The starting design was an antibody Fv that sat across helices, strands and loops of the bacterial ribosome assembly RNA-binding protein YhbY, on a surface rich in lysine and arginine.

Target sequence: MKSDQKKLLRAQAHALKPVVITGQAGLSEAVLNEINLALEHHELIKVRLNAADREARKEMSDRICTELKAELVQTLGHIAVIYRLNPEKH

Starting design: VH: EVQLVQSGAEVKKPGSSVKVSCKASGGTFSDLIFSWVRQAPGQGLEWMGVIYVYSGKPNYAQKFQGRVTITADESTSTAYMELSSLRSEDTAVYYCARKEEDDLGPPYWGQGTLVTVSS VL: NFMLTQPHSVSESPGKTVTISCTRSSGSIGDLTIQWYQQRPGSAPTTVIYEAKKRASGVPDRFSGSIDSSSNSASLTISGLKTEDEADYYCQSDDHVDFIEVFGGGTKLTVL

In silico complex, binder last:
Amino acid sequence: MKSDQKKLLRAQAHALKPVVITGQAGLSEAVLNEINLALEHHELIKVRLNAADREARKEMSDRICTELKAELVQTLGHIAVIYRLNPEKH
Amino acid sequence: EVQLVQSGAEVKKPGSSVKVSCKASGGTFSDLIFSWVRQAPGQGLEWMGVIYVYSGKPNYAQKFQGRVTITADESTSTAYMELSSLRSEDTAVYYCARKEEDDLGPPYWGQGTLVTVSS
Amino acid sequence: NFMLTQPHSVSESPGKTVTISCTRSSGSIGDLTIQWYQQRPGSAPTTVIYEAKKRASGVPDRFSGSIDSSSNSASLTISGLKTEDEADYYCQSDDHVDFIEVFGGGTKLTVL
């Protein structure tokens, strides 16, 4: 993702509310599927990551992006902003 | 190096306005988050509001809604807080605090600006 | 919204350990990013702990932060107390969803 696109996406995401919140069990298959469906529908979403510490949250966000072919736009505390283009919407 | 330098102390009359500046050095200004916090004599810290520079969007504590305006100027790397309709209760030290988008580092605090409201 | 409640004051002798609590009134403490600030008389606050448990650069490892979900609180623990630790301590929260910050009322630490 280019720097200019990332800046634009951060600004667009600012007022969004989280659409998915991970539980204490972390990234289950059900949660990953929920995130996948949210990316298909909205392309740009916020996810609240509940984990023991910052390193665990980073591992969760990295896993989401790798498995779902998504890009990390921004992290703010426990919130990850992620993006995936859906060509069918354009 | 991270530094935050605030404007100097001010003495104001009731009903007037004050605008405090907070100049940041170090880092990328558009990635920064500035909080404004005040402390009346002998009292604790009271949050006033925040601005996320990348969005230009402030958010204010309900108590100050309608009286406070928080802005950021990328060309001068300076955040501002303006408080209008000043009252004697607004006498306080006003602090800016600089935070990073991704919480990688600690908040850094400015030195404070004393604003005295008296007739 | 919610409040963060701290004890008004705590005291302890040099070399001992003190814990300062920060209790969230509603909602889960685990949803928040928690900071701890130290403020000496006449000075601006400085950050000692951020993200609940991380020490700011230059802060001695005798300062530590923790979260207890059963009591819905964050804690600052200072071991090996020194007279230089005498200060006011504030907890502060961010959740980065509603862009609201909350400060605890502050705790005066006296080292006797």

All structures and binding effects here were computed, not measured, and could be mistaken. Numbering runs sequentially along each chain, not by an antibody scheme. Binder residues are marked VH or VL, and unmarked residues belong to the target.

VH Asp31 and VH Glu101 formed salt bridges with Arg10, while the second VH loop and VL Phe99 gathered around His14 on the same helix. Elsewhere, VL placed acidic residues against Lys17, Arg48 and Arg54 and covered the nonpolar Pro18, Leu76 and Ile79. Each mutant was compared with its parent, the best design up to that point.

The first mutation, VH D31Q, removed the charge from an aspartate paired with Arg10. With this change, the binder was predicted to bind equally well, and the parent was kept. Glutamine only grazed Arg10, and VL Glu51 lost its salt bridge to Arg54. The charge seemed dispensable, perhaps because VH Glu101 also paired with Arg10.

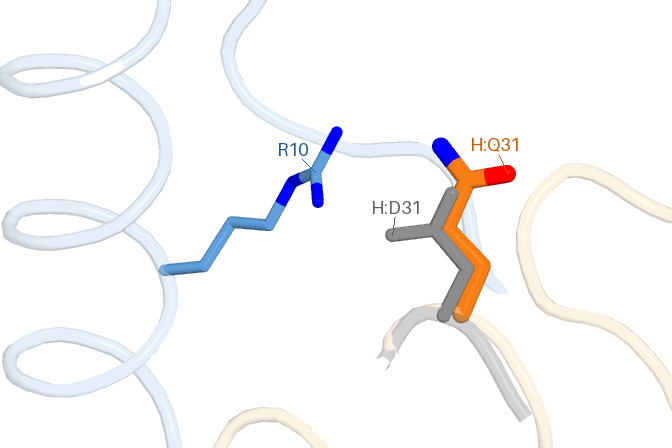
VH D31Q beside Arg10, with the old side chain in gray, the new one in orange and target residues in blue. The close-ups each come from a single predicted structure, whose polar contacts are dashed; the text follows the consensus of the predictions, so the two can differ.

VL V97I enlarged a valine that rested on Pro18 and Ile79 and hydrogen-bonded through its backbone to Lys17. Predicted binding was unchanged relative to the parent, so valine stayed. Isoleucine made the same contacts, suggesting that its extra carbon found nothing useful to cover.

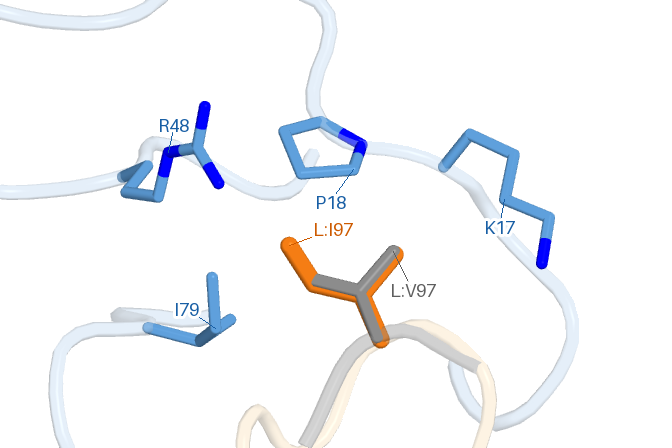
VL V97I with Lys17, Pro18, Arg48 and Ile79.

VL F99H exchanged the phenyl ring lying against His14 for a smaller, polar ring. Given this mutation, the binder was expected to bind no differently, and it was not carried forward. Histidine still lay against His14 and added a hydrogen bond to its backbone. Apparently either ring could supply the contact.

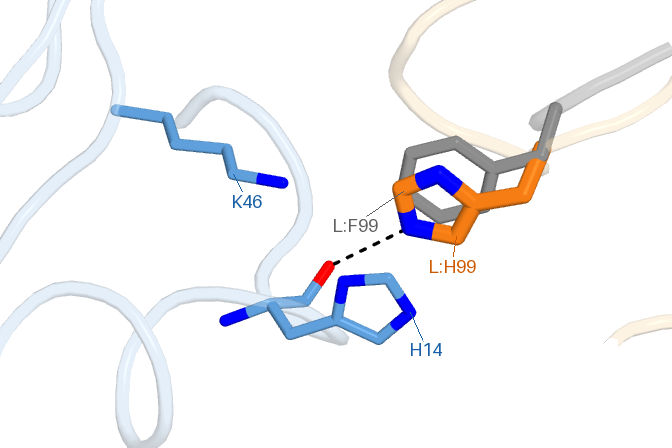
VL F99H with His14 and Lys46.

VH Y54H replaced a tyrosine that covered Arg10, Ala11 and His14 and hydrogen-bonded to His14 and Gln74. What it produced was weaker predicted binding, and the parent stood. Histidine reached only Arg10, and VH Glu101 lost its salt bridge to that arginine. The smaller ring probably could not span this stretch of helix.

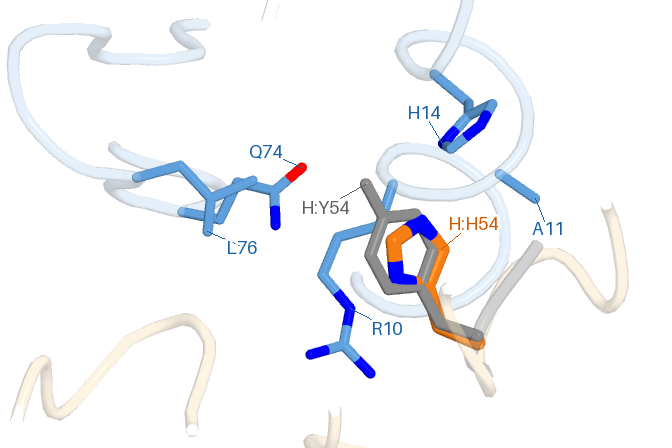
VH Y54H with Arg10, Ala11, His14, Gln74 and Leu76.

VL K54R altered a lysine that sat near the like charge of the target's Arg54. After this mutation, the binder showed a computed gain in affinity, and the mutant became the parent. The charges remained close, but the new arginine made direct contact with the target's. The flat guanidinium groups of arginines can stack despite their charge, which may explain the gain.

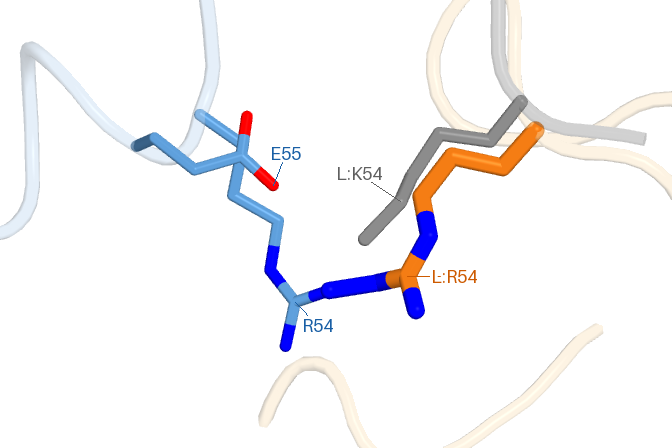
VL K54R with the target's Arg54 and Glu55.

VL D31Q changed an aspartate that, in this parent, leaned on Arg48 and hydrogen-bonded to it through the backbone. With glutamine there, the binder was predicted to bind just as well, and aspartate was retained. The side-chain contact disappeared while the backbone bond survived, so the side chain probably contributed little.

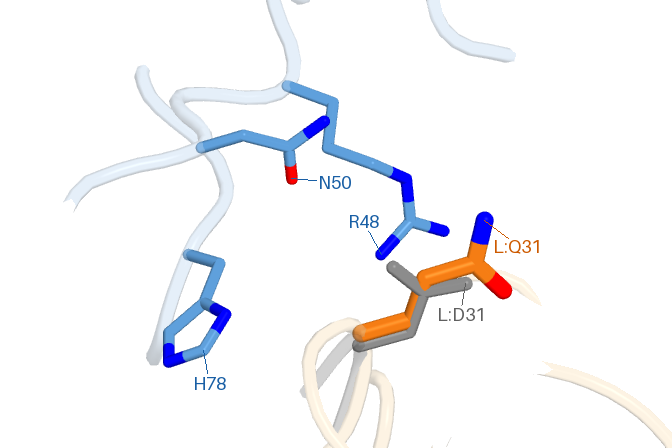
VL D31Q with Arg48, Asn50 and His78.

VL D98Y put an aromatic ring in place of the aspartate paired with Lys17. The prediction was for unchanged binding, and the parent remained. Tyrosine lay along Lys17, and this contact may have offset the lost salt bridge, since exposed ion pairs often add little net stability.

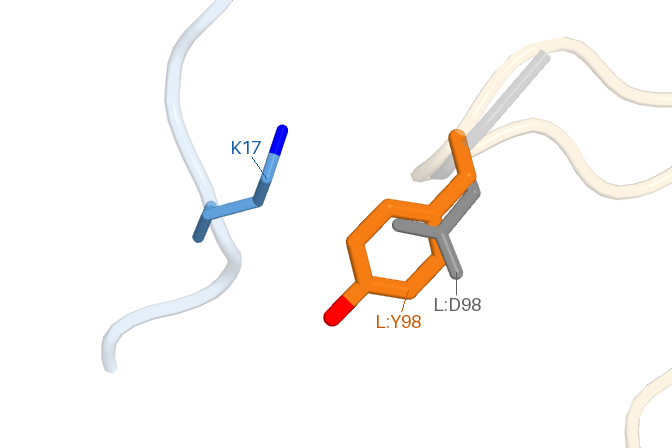
VL D98Y with Lys17.

VH Y54Q substituted a flexible amide for the tyrosine, which now touched Arg10, Ala11, His14 and Gln74. Given glutamine, the binder was expected to bind worse, and the mutant was set aside. The new side chain turned to Lys7, touching it and bonding to its backbone. VH Asp102 took over the Arg10 salt bridge from VH Glu101. These contacts seemingly could not replace a broad ring against the helix.

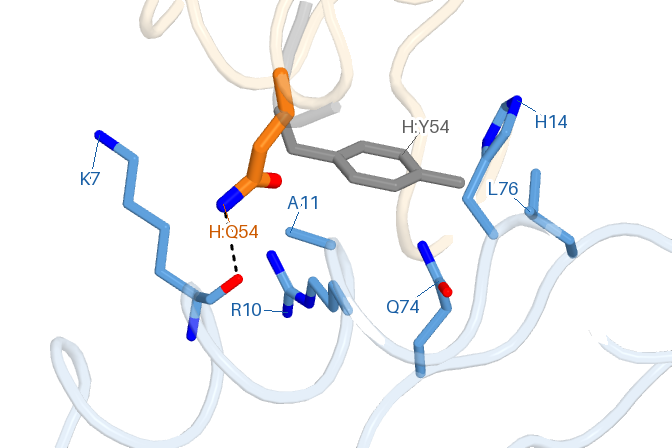
VH Y54Q with Lys7, Arg10, Ala11, His14, Gln74 and Leu76.

VH Y54W gave the same position a larger ring, without the hydroxyl of the tyrosine that bonded to His14 and Gln74. The result was tighter modelled binding, and this mutant, which also carried VL K54R, became the parent. Tryptophan lay against Arg10 and Leu76. Around it, the VH Ser30 backbone bonded to Arg10, VH Ser55 bonded to His14, and VH Glu101 gained a salt bridge to Lys6. Taken with histidine and glutamine, this suggested that a large aromatic surface mattered more than the tyrosine's hydrogen bonds.

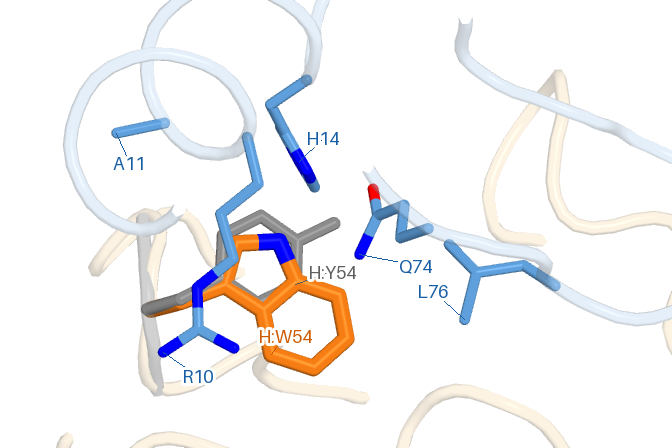
VH Y54W with Arg10, Ala11, His14, Gln74 and Leu76.

VH E101R reversed the charge of a glutamate that bridged Lys6 and Arg10 and hydrogen-bonded to Gln74. After the reversal, the binder showed a predicted loss in affinity, so glutamate stayed. Arginine touched Arg10 but made none of those polar interactions. Trading attraction for repulsion was the likely cost, whereas VL position 54 had been positive before it received arginine.

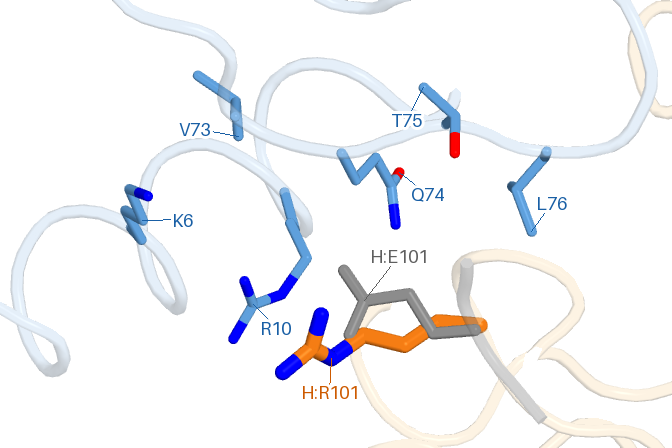
VH E101R with Lys6, Arg10 and the stretch from Val73 to Leu76.

VL F99G removed the side chain resting on His14. With glycine there, the binder was predicted to bind far worse, and the parent was kept. The position no longer held any lasting contact with the target, and gains elsewhere in VL did not compensate. Losing the ring probably uncovered part of His14, and glycine may also have loosened the loop.

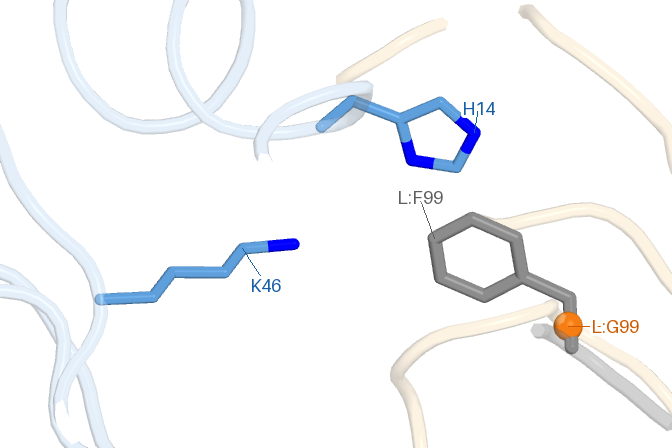
VL F99G with His14 and Lys46.

VL F99Q offered His14 an amide in place of that same phenyl ring. Computed binding was weakened relative to the parent, and phenylalanine remained. Glutamine touched His14 and bonded to its backbone, much as histidine had done without penalty. The difference pointed to a need for a flat, rigid ring, which a hydrogen bond could not meet.

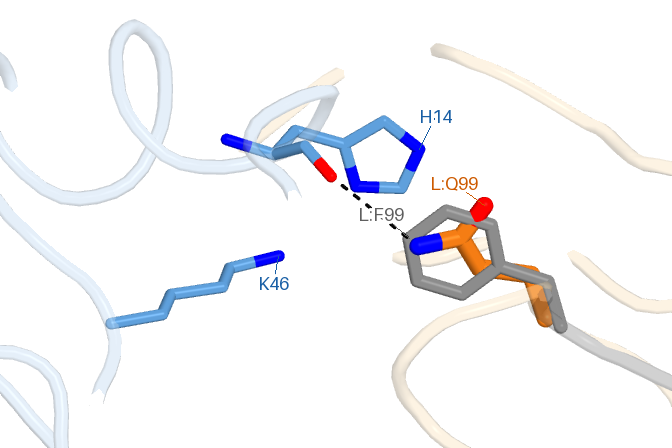
VL F99Q with His14 and Lys46.

VH D103I placed a branched hydrophobic residue where aspartate had bonded to the Gly77 backbone and, through its own backbone, to Arg54. Given isoleucine, the binder was expected to bind less well, and the mutation was dropped. Isoleucine found no stable partner, and neighbouring VH Asp102 lost its backbone pairing with Thr75. The aspartate may have helped hold the loop against this polar surface.

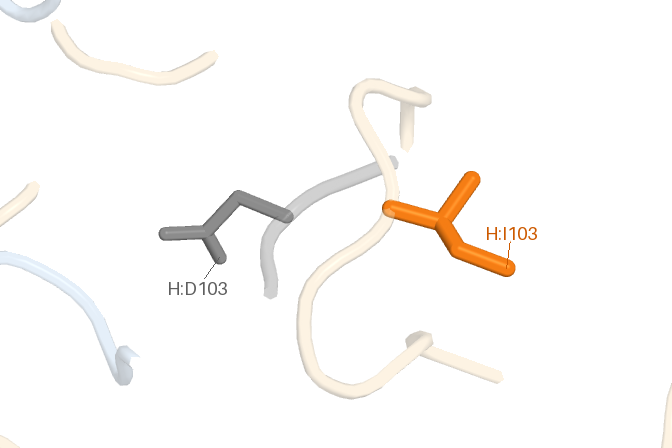
VH D103I, with the old binder laid onto the new pose and no target residue near enough to be drawn.

VH D102T replaced an aspartate that formed a salt bridge with Lys6 and bonded to the Thr75 backbone through both its side chain and its main chain. What followed was weaker predicted binding, so the parent stood. Threonine merely brushed Arg54 and Thr75, and VH Glu101 also lost Lys6. The short carboxylate appeared to fasten the loop to the target's strand.

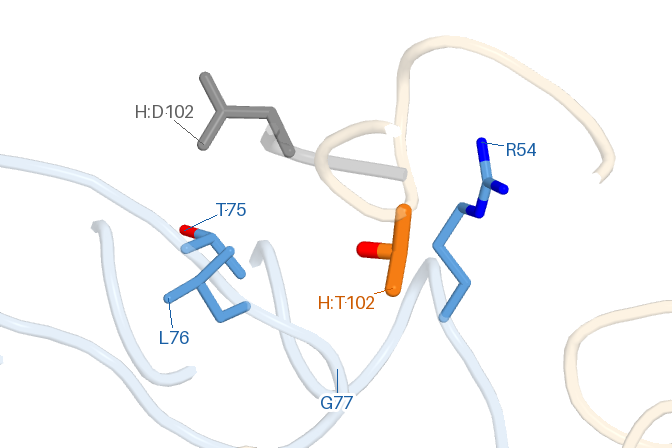
VH D102T with Arg54, Thr75, Leu76 and Gly77, the old binder laid onto the new pose.

VH L104P changed a leucine that had no persistent contact with the target. After this mutation, the binder showed a modelled gain in affinity, and proline joined VL K54R and VH Y54W in the parent. Its backbone accepted a hydrogen bond from Arg54. VH Asp102 added a bond to Thr75, while VH Asp103 gave up Gly77 and settled against Arg54 and Lys58. Proline restricts backbone motion and plausibly steadied a loop shape that suited the target.

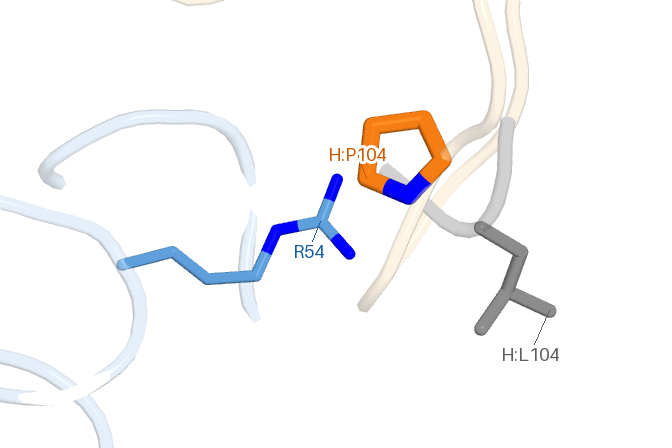
VH L104P with the target's Arg54.

VL F99Y added a hydroxyl to the ring against His14. With tyrosine, the binder was predicted to bind equally well, and the parent was unchanged. The ring kept its contact, and hydrogen bonds formed to Lys46 and the His14 backbone. These may only have repaid the cost of shedding water, leaving the ring as the main contribution.

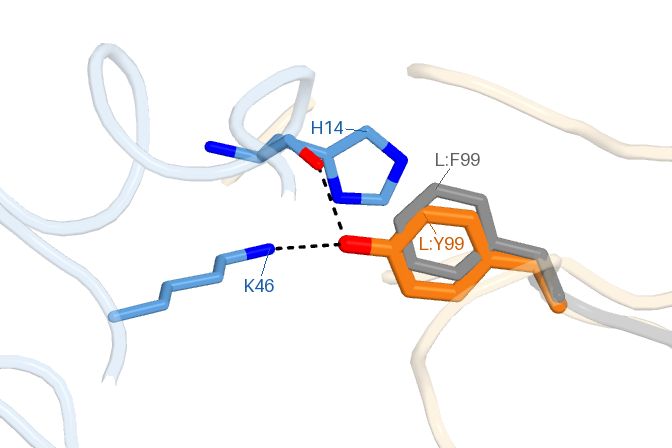
VL F99Y with His14 and Lys46.

VH D102H put an imidazole in place of the carboxylate that engaged Lys6 and the Thr75 backbone. The prediction was for weakened binding, and aspartate was kept. Histidine touched and hydrogen-bonded to Thr75, but the backbone pairing was gone, and neither it nor VH Glu101 made a salt bridge to Lys6. As with threonine, polarity alone seemed a poor substitute for aspartate's charge and shape.

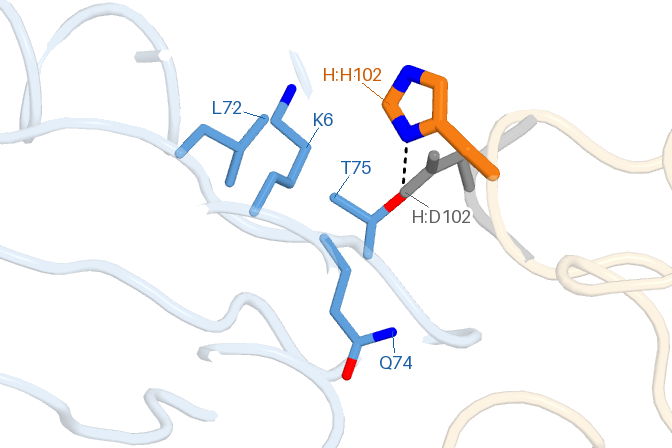
VH D102H with Lys6, Leu72, Gln74 and Thr75.

VH E101W introduced a bulky, neutral ring at the glutamate linking Lys6, Arg10 and Gln74. What it produced was far weaker predicted binding, and the parent was retained. The mutant could not be placed reliably on the target, so there were no contacts to explain the result. Lost charge pairing would fit both this mutant and the arginine one, with crowding a possible added cost.

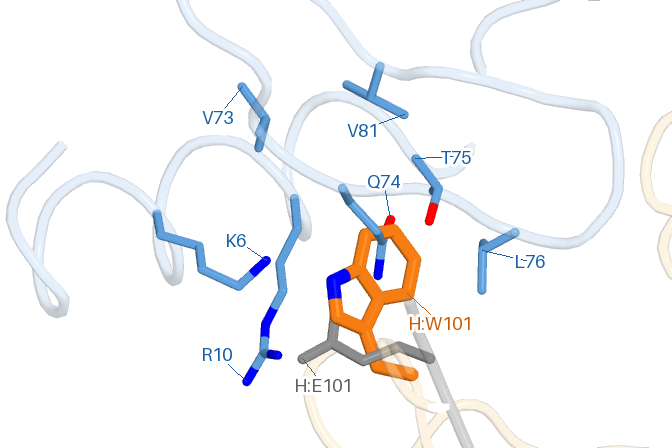
VH E101W laid onto the earlier design's pose, with Lys6, Arg10, Val73 to Leu76, and Val81.

The best design overall carried VL K54R, VH Y54W and VH L104P. It was predicted to bind far better than the starting design, and its interface was modelled with confidence.

Final design: VH: EVQLVQSGAEVKKPGSSVKVSCKASGGTFSDLIFSWVRQAPGQGLEWMGVIYVWSGKPNYAQKFQGRVTITADESTSTAYMELSSLRSEDTAVYYCARKEEDDPGPPYWGQGTLVTVSS VL: NFMLTQPHSVSESPGKTVTISCTRSSGSIGDLTIQWYQQRPGSAPTTVIYEAKRRASGVPDRFSGSIDSSSNSASLTISGLKTEDEADYYCQSDDHVDFIEVFGGGTKLTVL

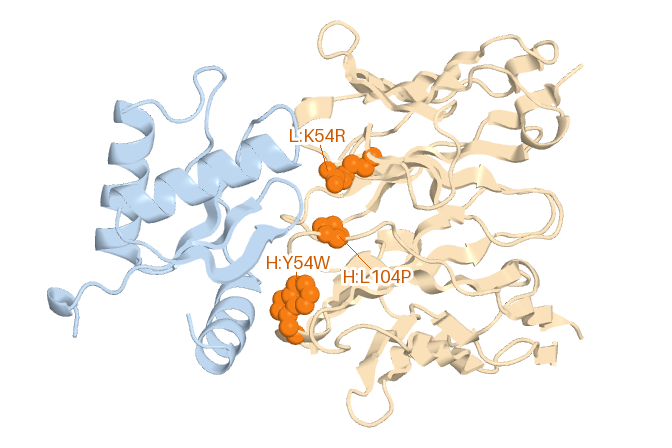
The whole final complex, with the target in pale blue, the binder in pale orange and the side chains that differ from the start as orange spheres.

Against this face of YhbY, the predictions favored aromatic rings on the helix bearing Arg10 and His14, together with an acidic loop beside it. VH position 54 did best with a large ring reaching Arg10 and Leu76. VL position 99 called for a ring against His14, with phenylalanine, histidine and tyrosine all serving. In the third VH loop, the favored residues were glutamate at 101 for Lys6 and Arg10, aspartate at 102 for Lys6 and the Thr75 backbone, aspartate at 103 near Arg54 and Lys58, and proline at 104. Arginine was preferred to lysine at VL position 54, where it ultimately lay against the target's Arg54 and paired with Glu55.

VH position 31 and VL positions 31, 97 and 98 each tolerated the substitution tried, so not every salt bridge appeared essential. The predictions argued against shrinking the ring at VH 54, removing the ring at VL 99, or replacing the acids at VH 101 to 103 with neutral or positive side chains. An added hydrogen bond was not, in itself, a reason to expect tighter binding.